# Mutating a minibinder for maleylacetate reductase

The target is a bacterial maleylacetate reductase.

Target sequence: MSATSFTYVQRNRKMVFGPGVRNTLGAEVSELNAQKVFLIIDGGAIALRKSIEDLVGNKLVSTWTDVKQHVPVELAESARNAVTDSNADLVVCVGGGSSTGLAKAIALSHRIPIIAIPTTYAGSEQTTIYGLTGDRHKQTGSDAIVLPRVSLYDAELTVDLPISVTGASAFNALAHSVESLYATGCNPITTAIALEGIRAINLSLPVVMSSPKNIEARAQLLYGAAMSGISLGDTSAGFHHKICHVLGGAFGLVHADAHSVVLPHAIAFNAPVLPFEMAQLAHALDCRQDDVAGSLWDLAKRSGVPSSLAQLGLHRENLAEVATRAAAEIRTNPRNFDAASIELLLKGAFDGVRPLATN

Starting binder sequence: GEREREARRERLIREKDDAYHELSPEVPLKFQDARQNGASPEQYEALAEEFQRLFREFLKENYPKLYRELREEGLLP

Predicted complex (target, then binder):
């Protein structure tokens, strides 16, 4: 089979970038021929409520502010009932991943379009992936209807985002793009987009973390996160993500913080069998091909995000169990692994040691 | 002195990385095919070894001075 053979499915999406582009919301609503807008605003974006409601104007039929992480099924059902009662034909969501997730849950059941106004670096507004959380189970899937038809990227709306959320969400987006380079089913188009996202995040994240009001840096970071969302491969079954899931699920670590600690070490482990990906990453990160993992670690340090598992409250005696559970859960990785090799990786991550390129 | 030796190693690493990008597009496309088709760890390892062999041959043929200097510095496996 020729190396030039691949499939890329272009999705119907519009992305508008610029300071003040939120002011085009009314025009975008009209362009979709919508008459009855259901507005979702999460708590982090609540200060925007009046201004966004004014931009929607007389087409506003309901404003929903009860937004929770992981989209509880009961909450989704309540919001769906409110959509039914108001006969809304469009959802507008303002905020981060929680508000986008609720909008997706509504679109999934009601088959109406979404306009997203992201205020974080989650990137989920550029995916067809949805998730709902029930009692002890998550319902996840993919459907084209949940992809927002329009996303308005106004960096002015991100300047007040807390530093901890900024760093965590941006590094989570970075981790997804890095792992997408070797995820099953990737193609040259999504690879190019992921690399551009990695480049943009690498350049902008340290500047945003040191100067949170810098509009140009915020805009570049928002652009990078959006690119990460577009290029997202299936990384959920992979090495890095499974280690992070074990840390979060069994040991209570915050998932976004675990990514910044684990990613450099996971890349160091896989680098020997990924020379082409290391060359691509080195270009995007402006670093040496033999020091990609170290450069990612340096980026975490420069950005003031967590760089050790000890910092996140893990105990050293837990490392063997994390390794054993992760080894049992990982389904795909470009390099062979076992619990012993994962435990060695975790020791470096626990101590926050800068990874060496030759591992 | 010490600064000159470090500058030389940094230059050689940059030249190595630049030469890496000159190597045939066919090698990067083989890696993309492997990802697209769900290659096993053994297949990834074999492709990585093949790429390193092709790169060394490319350097010997097209950049013999760089090849020698990289080997002298232990910068070429």
């Amino acid at each position: 089979m020729s190396a030039t053979s691949f499939t890329y499915v272009q999705r119907n999406r519009k992305m508008v970038f610029g300071p003040g582009v939120r002011n085009t919301l009314g025009a975008e609503v009209s362009e979709l021929n919508a008459q009855k807008v259901f507005l979702i605003i999460d708590g982090g974006a609540i200060a925007l409520r009046k201004s966004i409601e004014d931009l929607v104007g007389n087409k506003l039929v309901s404003t929903w502010t009860d937004v929770k992480q992981h989209v509880p099924v009961e909450l989704a059902e309540s919001a769906r009932n409110a959509v039914t009662d108001s006969n809304a034909d469009l959802v507008v969501c303002v905020g981060g991943g929680s508000s986008t997730g609720l909008a997706k849950a509504i679109a999934l059941s009601h088959r109406i379009p979404i306009i997203a106004i992201p205020t974080t670096y989650a990137g989920s507004e550029q995916t067809t992936i949805y998730g709902l959380t029930g009692d002890r189970h998550k319902q996840t899937g993919s459907d084209a209807i949940v992809l927002p038809r329009v996303s308005l990227y106004d960096a002015e709306l991100t300047v007040d985002l807390p530093i901890s959320v900024t760093g965590a969400s941006a590094f989570n987006a970075l981790a997804h793009s890095v792992e997408s380079l070797y995820a099953t089913g990737c193609n040259p188009i999504t690879t190019a987009i992921a690399l551009e996202g990695i480049r943009a995040i690498n350049l902008s994240l340290p500047v945003v973390m040191s100067s949170p009001k810098n509009i140009e840096a915020r805009a570049q970071l928002l652009y990078g996160a959006a690119m990460s969302g577009i290029s997202l491969g299936d990384t959920s079954a992979g090495f890095h993500h499974k280690i992070c899931h074990v840390l979060g699920g069994a040991f209570g670590l915050v998932h976004a913080d675990a990514h910044s600690v684990v990613l450099p070490h996971a890349i160091a482990f896989n680098a020997p069998v990924l020379p082409f990906e290391m060359a691509q990453l080195a270009h995007a990160l402006d670093c040496r091909q033999d020091d990609v993992a170290g450069s990612l670690w340096d980026l975490a340090k420069r950005s003031g995000v967590p760089s050790s598992l000890a910092q996140l409250g893990l105990h050293r005696e837990n490392l063997a169990e994390v390794a054993t559970r992760a080894a049992a859960e990982i389904r795909t990785n470009p390099r062979n692994f076992d619990a012993a090799s994962i435990e060695l990786l975790l020791k470096g991550a626990f101590d926050g040691v800068r990874p060496l390129a030759t591992n | 002195g010490e600064r000159e030796r470090e500058a030389r190693r940094e230059r050689l690493i940059r030249e190595k990385d630049d030469a890496y990008h000159e190597l045939s597009p066919e090698v990067p496309l083989k890696f993309q095919d492997a990802r697209q088709n769900g290659a096993s760890p053994e297949q990834y390892e074999a492709l990585a070894e093949e790429f390193q062999r092709l790169f060394r041959e490319f350097l010997k043929e097209n950049y013999p001075k760089l090849y020698r200097e990289l080997r002298e510095e232990g910068l070429l496996p």

Every structure and outcome here reflects a computed picture of the interface, not a measurement made at the bench.

1. Weaker or stronger: the binder with D to E at position 33 and E to L at position 45? D33 hydrogen-bonds to the backbone of target A3, while E45 only grazes target V273. Much weaker, the prediction says. The design has no reliable placement on the target, and the effects of the two mutations can't be separated.

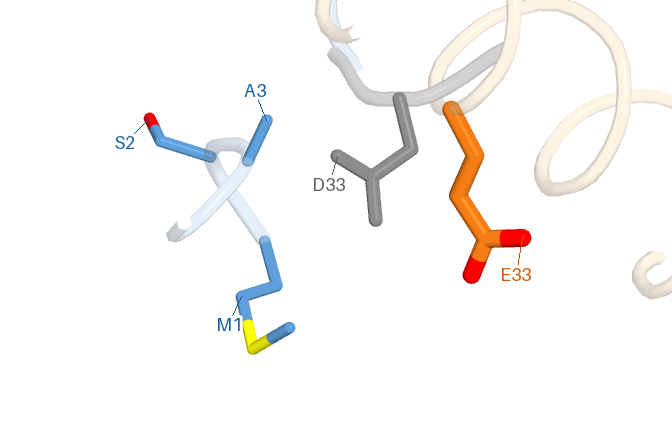
D to E at position 33 near target M1, S2 and A3, with the old side chain gray, the new one orange and target residues blue. Only one of the repeated predictions is pictured each time, with dashes for its possible hydrogen bonds; the text counts only contacts that most of the models share.

2. Is binding impaired by D to E at position 17 and F to L at position 31? D17 hydrogen-bonds to the backbone of target Q289, and F31 rests against target P275 and F276. Yes, predicted binding is badly impaired, with no convincing complex. A misplaced carboxylate, a lost aromatic ring or both could be responsible.

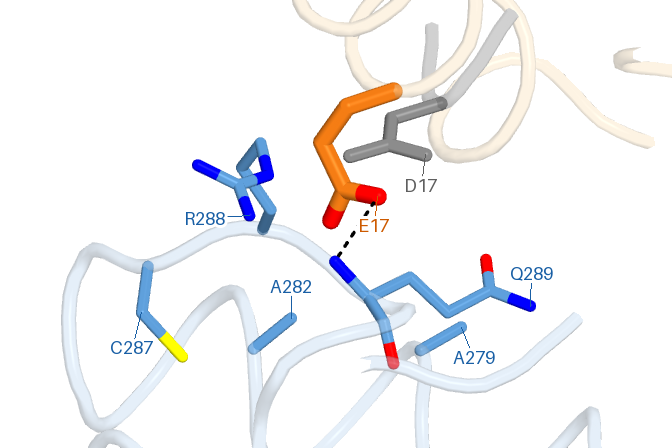
D to E at position 17, with target C287, R288 and Q289.

3. Would P to A at position 41 and Y to Q at position 44 change how the design binds? P41 lies along target P334, R335 and N336, and Y44 meets target L274 and P334. Yes, it is expected to bind far more weakly. Its position becomes uncertain, perhaps because removing both rings leaves the second helix little to grip with.

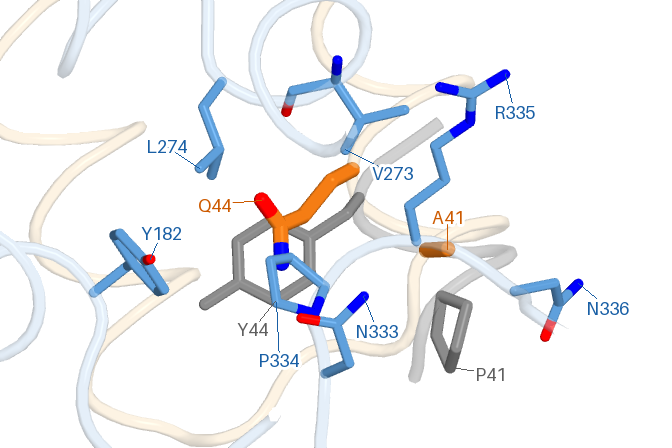
P to A at position 41 and Y to Q at position 44, overlaid on the earlier pose beside target L274, P334, R335 and N336.

4. Is the design with D to T at position 33 a stronger binder than the start? This mutation replaces the aspartate bonded to target A3. No, it is predicted to be about equivalent, so the start stays the best design so far. T33 just brushes target T4, while binder L29 gains contact with T4 and binder F31 loses target P275. The hydrogen bond to A3 appears dispensable.

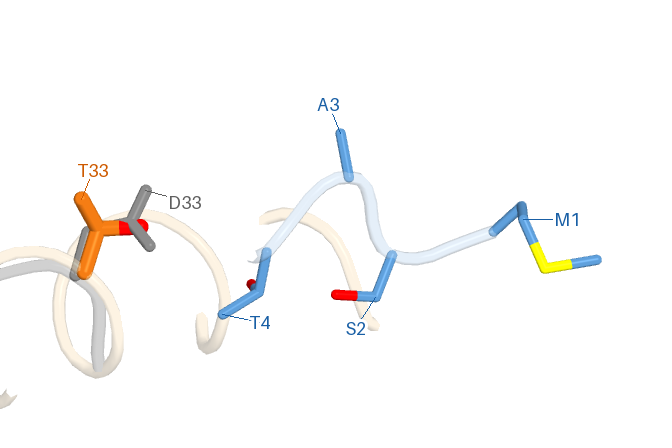
D to T at position 33, with target M1, S2, A3 and T4.

5. What happens to target engagement with Y to E at position 20 and R to L at position 35? Y20 touches target A279 and Q289. R35 forms a salt bridge with target E277 and a hydrogen bond to the backbone of target L181. Predicted engagement is much weaker, with no dependable binding mode. Leucine can make neither of arginine's polar bonds, though losing the tyrosine may also matter.

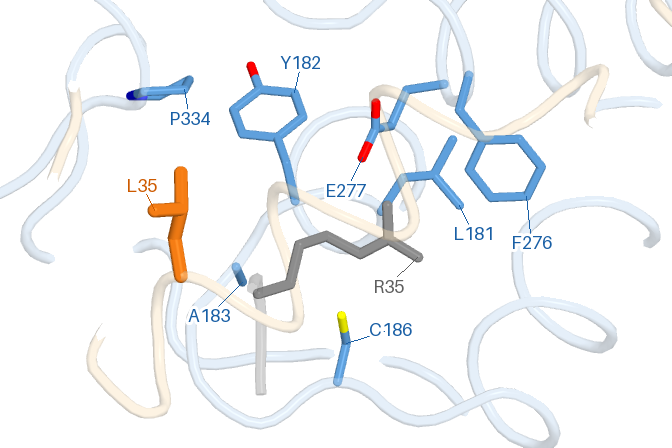
R to L at position 35, overlaid on the earlier pose beside target L181, Y182, C186 and E277.

6. Weaker or stronger: the binder with only D to E at position 17? D17 sits against target Q289 and bonds to its backbone. Far weaker in the prediction, which again finds no clear placement. This mutation alone could account for design 2. The charge is unchanged, so glutamate's extra carbon probably spoils the geometry of the hydrogen bond.

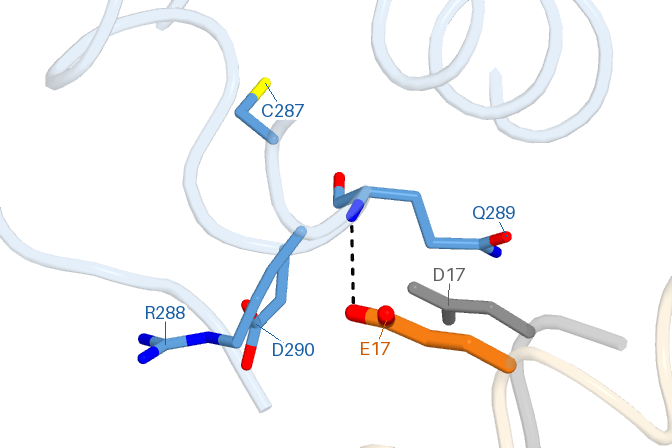
D to E at position 17, with target R288, Q289 and D290.

7. Is binding impaired by A to M at position 48? The methyl group of A48 tucks against target V273 and P275. Yes, computed binding is severely impaired, and no trustworthy complex emerges. The second helix likely passes too close to the target here to leave room for methionine.

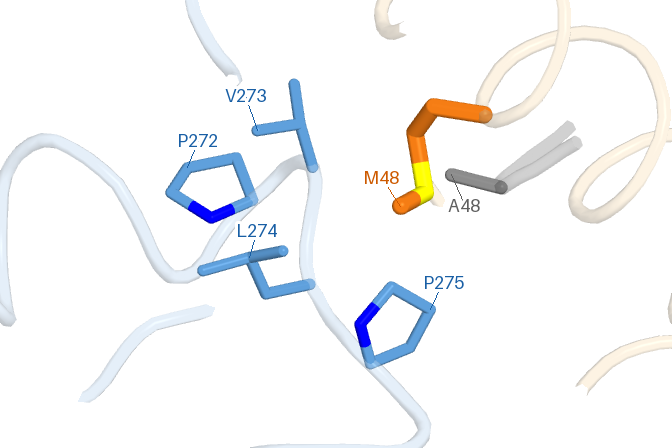
A to M at position 48, with target V273, L274 and P275.

8. Would P to L at position 28 and Q to A at position 32 make any difference to binding? P28 touches target F276, and Q32 touches target P188. Yes, modelled binding is far stronger, and this becomes the best design so far. L28 reaches target P188, T191 and F276, and A32 fits against target F6 and P188. Binder H21, V27 and L29 gain contacts, while binder F31 loses its own. Both new side chains plausibly suit this largely nonpolar patch, and removing proline may relax the helix, but neither mutation can take sole credit.

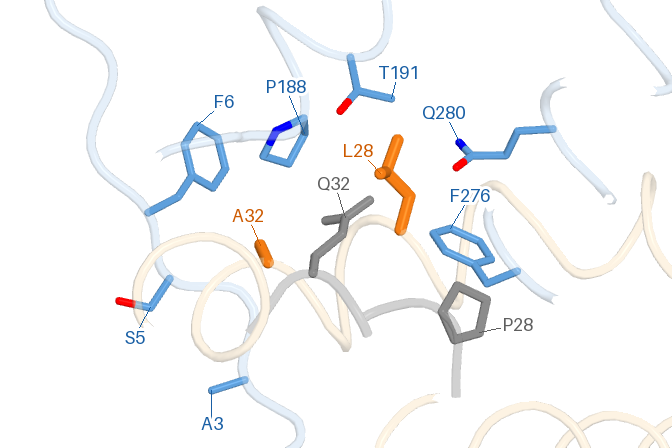
P to L at position 28 and Q to A at position 32, with target F6, P188, T191 and F276.

9. Is the design with Q to R at position 36 and Y to W at position 44 a stronger binder than design 8? There, Q36 hydrogen-bonds to the backbones of target T7 and G185, and Y44 to that of target Y182. No, it is predicted to be much weaker. R36 bonds to the backbone of target S5 instead, W44 keeps the packing but not the hydrogen bond, and binder A32 loses its contacts. The larger side chains may disturb a close polar fit.

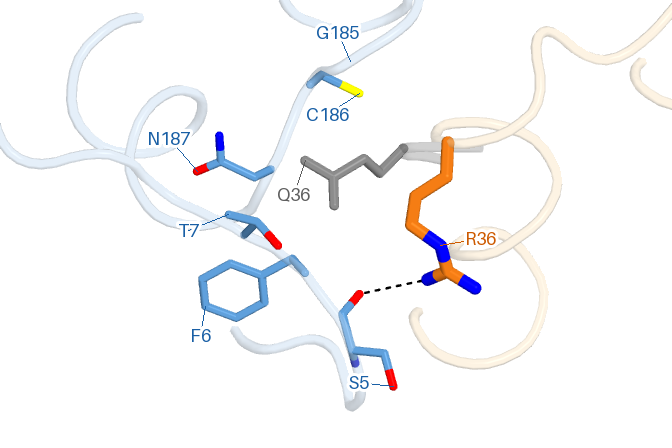
Q to R at position 36, with target S5, F6, T7 and G185.

10. How does engagement respond to D to Q at position 17 and A to M at position 48? D17 still bonds to target Q289, and A48 sits on target P275. It is expected to fall sharply, and the binder's placement is unresolved. Methionine was damaging by itself in design 7, so this says little about glutamine.

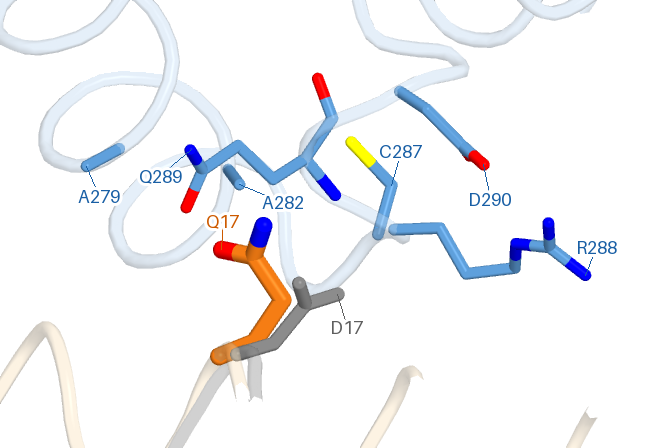
D to Q at position 17, overlaid on the earlier pose beside target R288, Q289 and D290.

11. Weaker or stronger: the binder with F to G at position 51? The F51 ring leans on target P275 and F276. Stronger, by the prediction, and the mutation is carried forward. G51 hardly reaches target F276, so the contacts don't explain the gain. One possibility is that the ring crowds the interface.

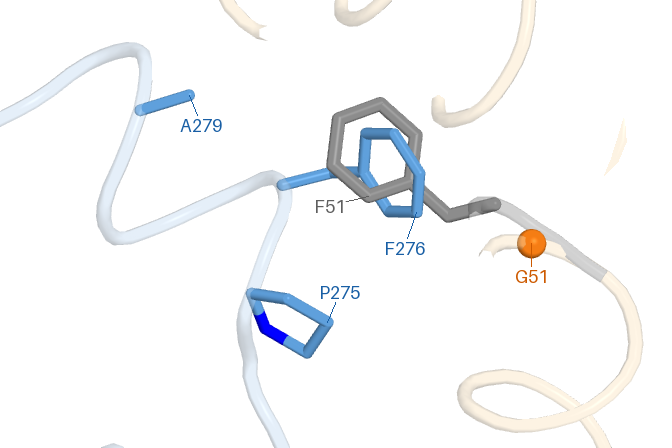
F to G at position 51, with target P275, F276 and A279.

12. Is binding impaired by D to E at position 17 and Q to L at position 36? D17 holds the backbone of target Q289, and Q36 those of target T7 and G185. Yes, predicted binding drops far below that of design 11, with no credible arrangement of the two proteins. Leucine's side chain cannot hydrogen-bond, but E17 may be enough to cause the loss.

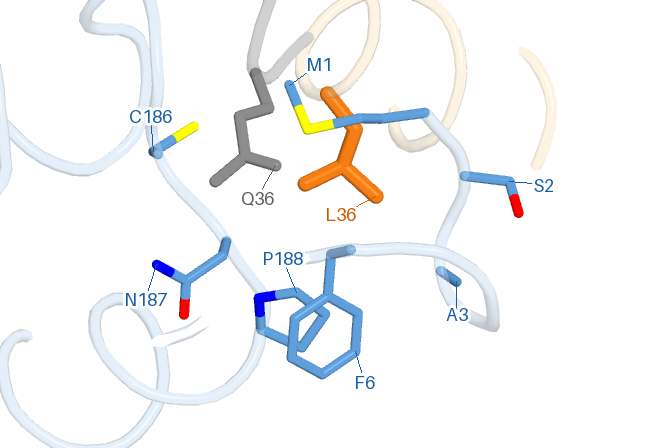
Q to L at position 36, with target F6, C186, N187 and P188.

13. Would A to D at position 32 leave the design binding any differently from the best design so far? A32 nestles against target F6 and P188. Yes, it is computed to bind much more weakly and can't be placed with confidence. Burying a charge against these nonpolar rings probably strips away its water without offering a partner in return.

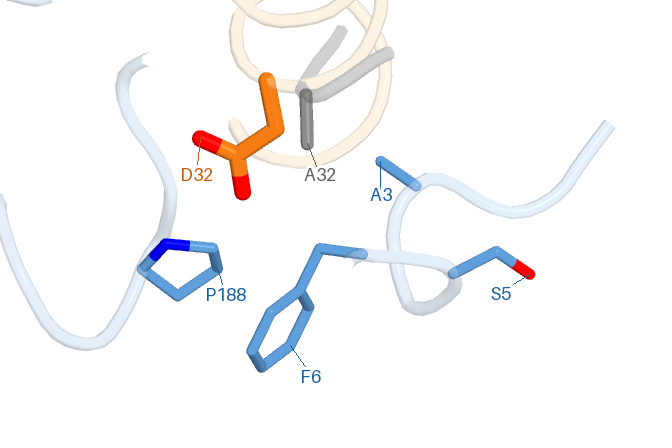
A to D at position 32, with target F6 and P188.

14. Is the design with H to Y at position 21 and L to M at position 47 a stronger binder than design 11? H21 touches target H283, while L47 has no consistent target contact. Yes, it is predicted to be stronger, and both mutations are kept. Y21 spans target Q280 and H283, binder S24 also meets Q280, and M47 still has no regular partner on the target. Tyrosine's broader ring is a plausible cause, though an indirect effect of M47 can't be excluded.

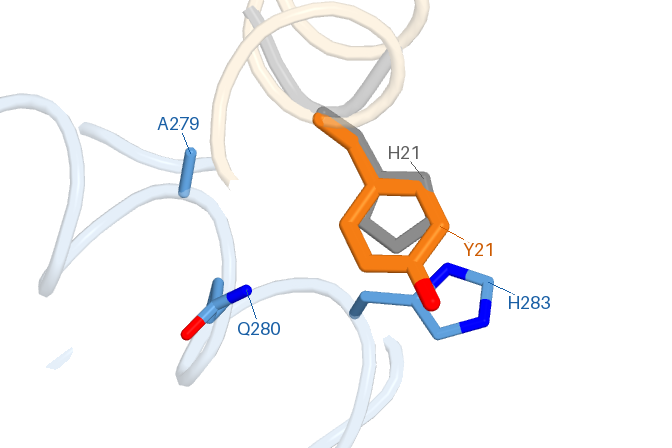
H to Y at position 21, with target A279, Q280 and H283.

15. What do K to Y at position 30 and R to A at position 35 mean for engagement? K30 only skims target M1, S2 and T4, whereas R35 bonds to target L181 and E277. Modelled engagement is far weaker than for design 14, with no well-defined complex. As in design 5, suspicion falls on the lost arginine, but neither design changes it alone.

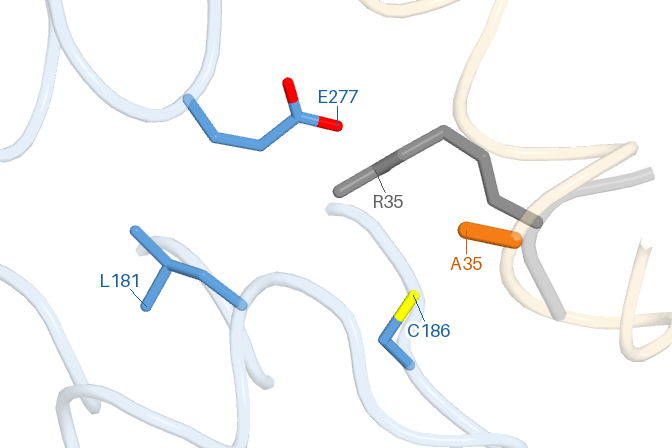
R to A at position 35, overlaid on the earlier pose beside target L181, C186 and E277.

16. Weaker or stronger: the binder with G to I at position 51? G51 makes only glancing contact with target F276. Weaker, according to the prediction. I51 also just grazes F276, while contacts shift along the first helix: binder Y20 trades target F276 for P275 and A279, and binder S24 loses target Q280. Bulk here may nudge the binder into a poorer fit, which would agree with design 11.

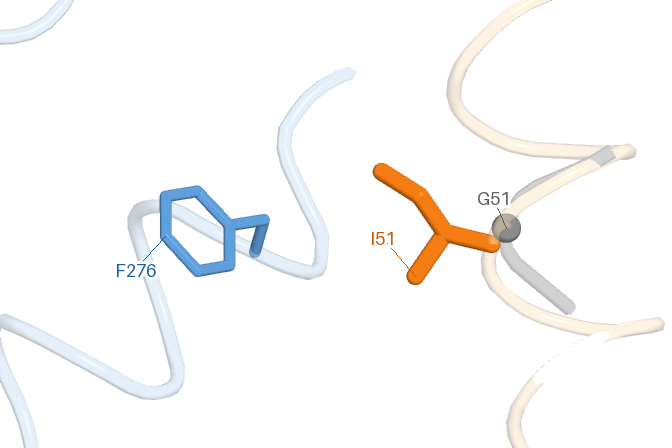
G to I at position 51, with target F276.

The best design overall is design 14, predicted to bind far better than the start. It carries H to Y at position 21, P to L at position 28, Q to A at position 32, L to M at position 47 and F to G at position 51.

Its sequence: GEREREARRERLIREKDDAYYELSPEVLLKFADARQNGASPEQYEAMAEEGQRLFREFLKENYPKLYRELREEGLLP

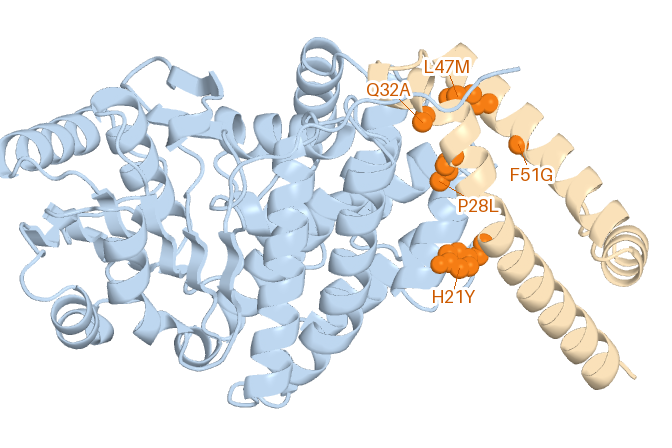
The whole final complex, with the target pale blue, the binder pale orange and side chains that differ from the start as orange spheres.

So what does this target want from a binder? The predictions favor a nonpolar center on the first helix, with leucine at position 28 against target F276 and a small alanine at position 32 against target F6 and P188. Around it they favor closely fitted polar groups: aspartate at position 17 for the backbone of target Q289, arginine at position 35 for target E277 and L181, and glutamine at position 36 for the backbones of target T7 and G185. Tyrosines at positions 20 and 21 cover target F276, Q280, H283 and Q289.

On the second helix, they favor proline at position 41 and tyrosine at position 44 beside target P334, with small residues at positions 48 and 51, near target P275 and F276. Single mutations support the preferences at positions 17, 32, 48 and 51, while the others rest on paired mutations and contacts. Position 33 tolerates threonine. The clearest things to avoid, in these predictions, are a longer acid at position 17, a negative charge at position 32, and bulk at position 48 or 51.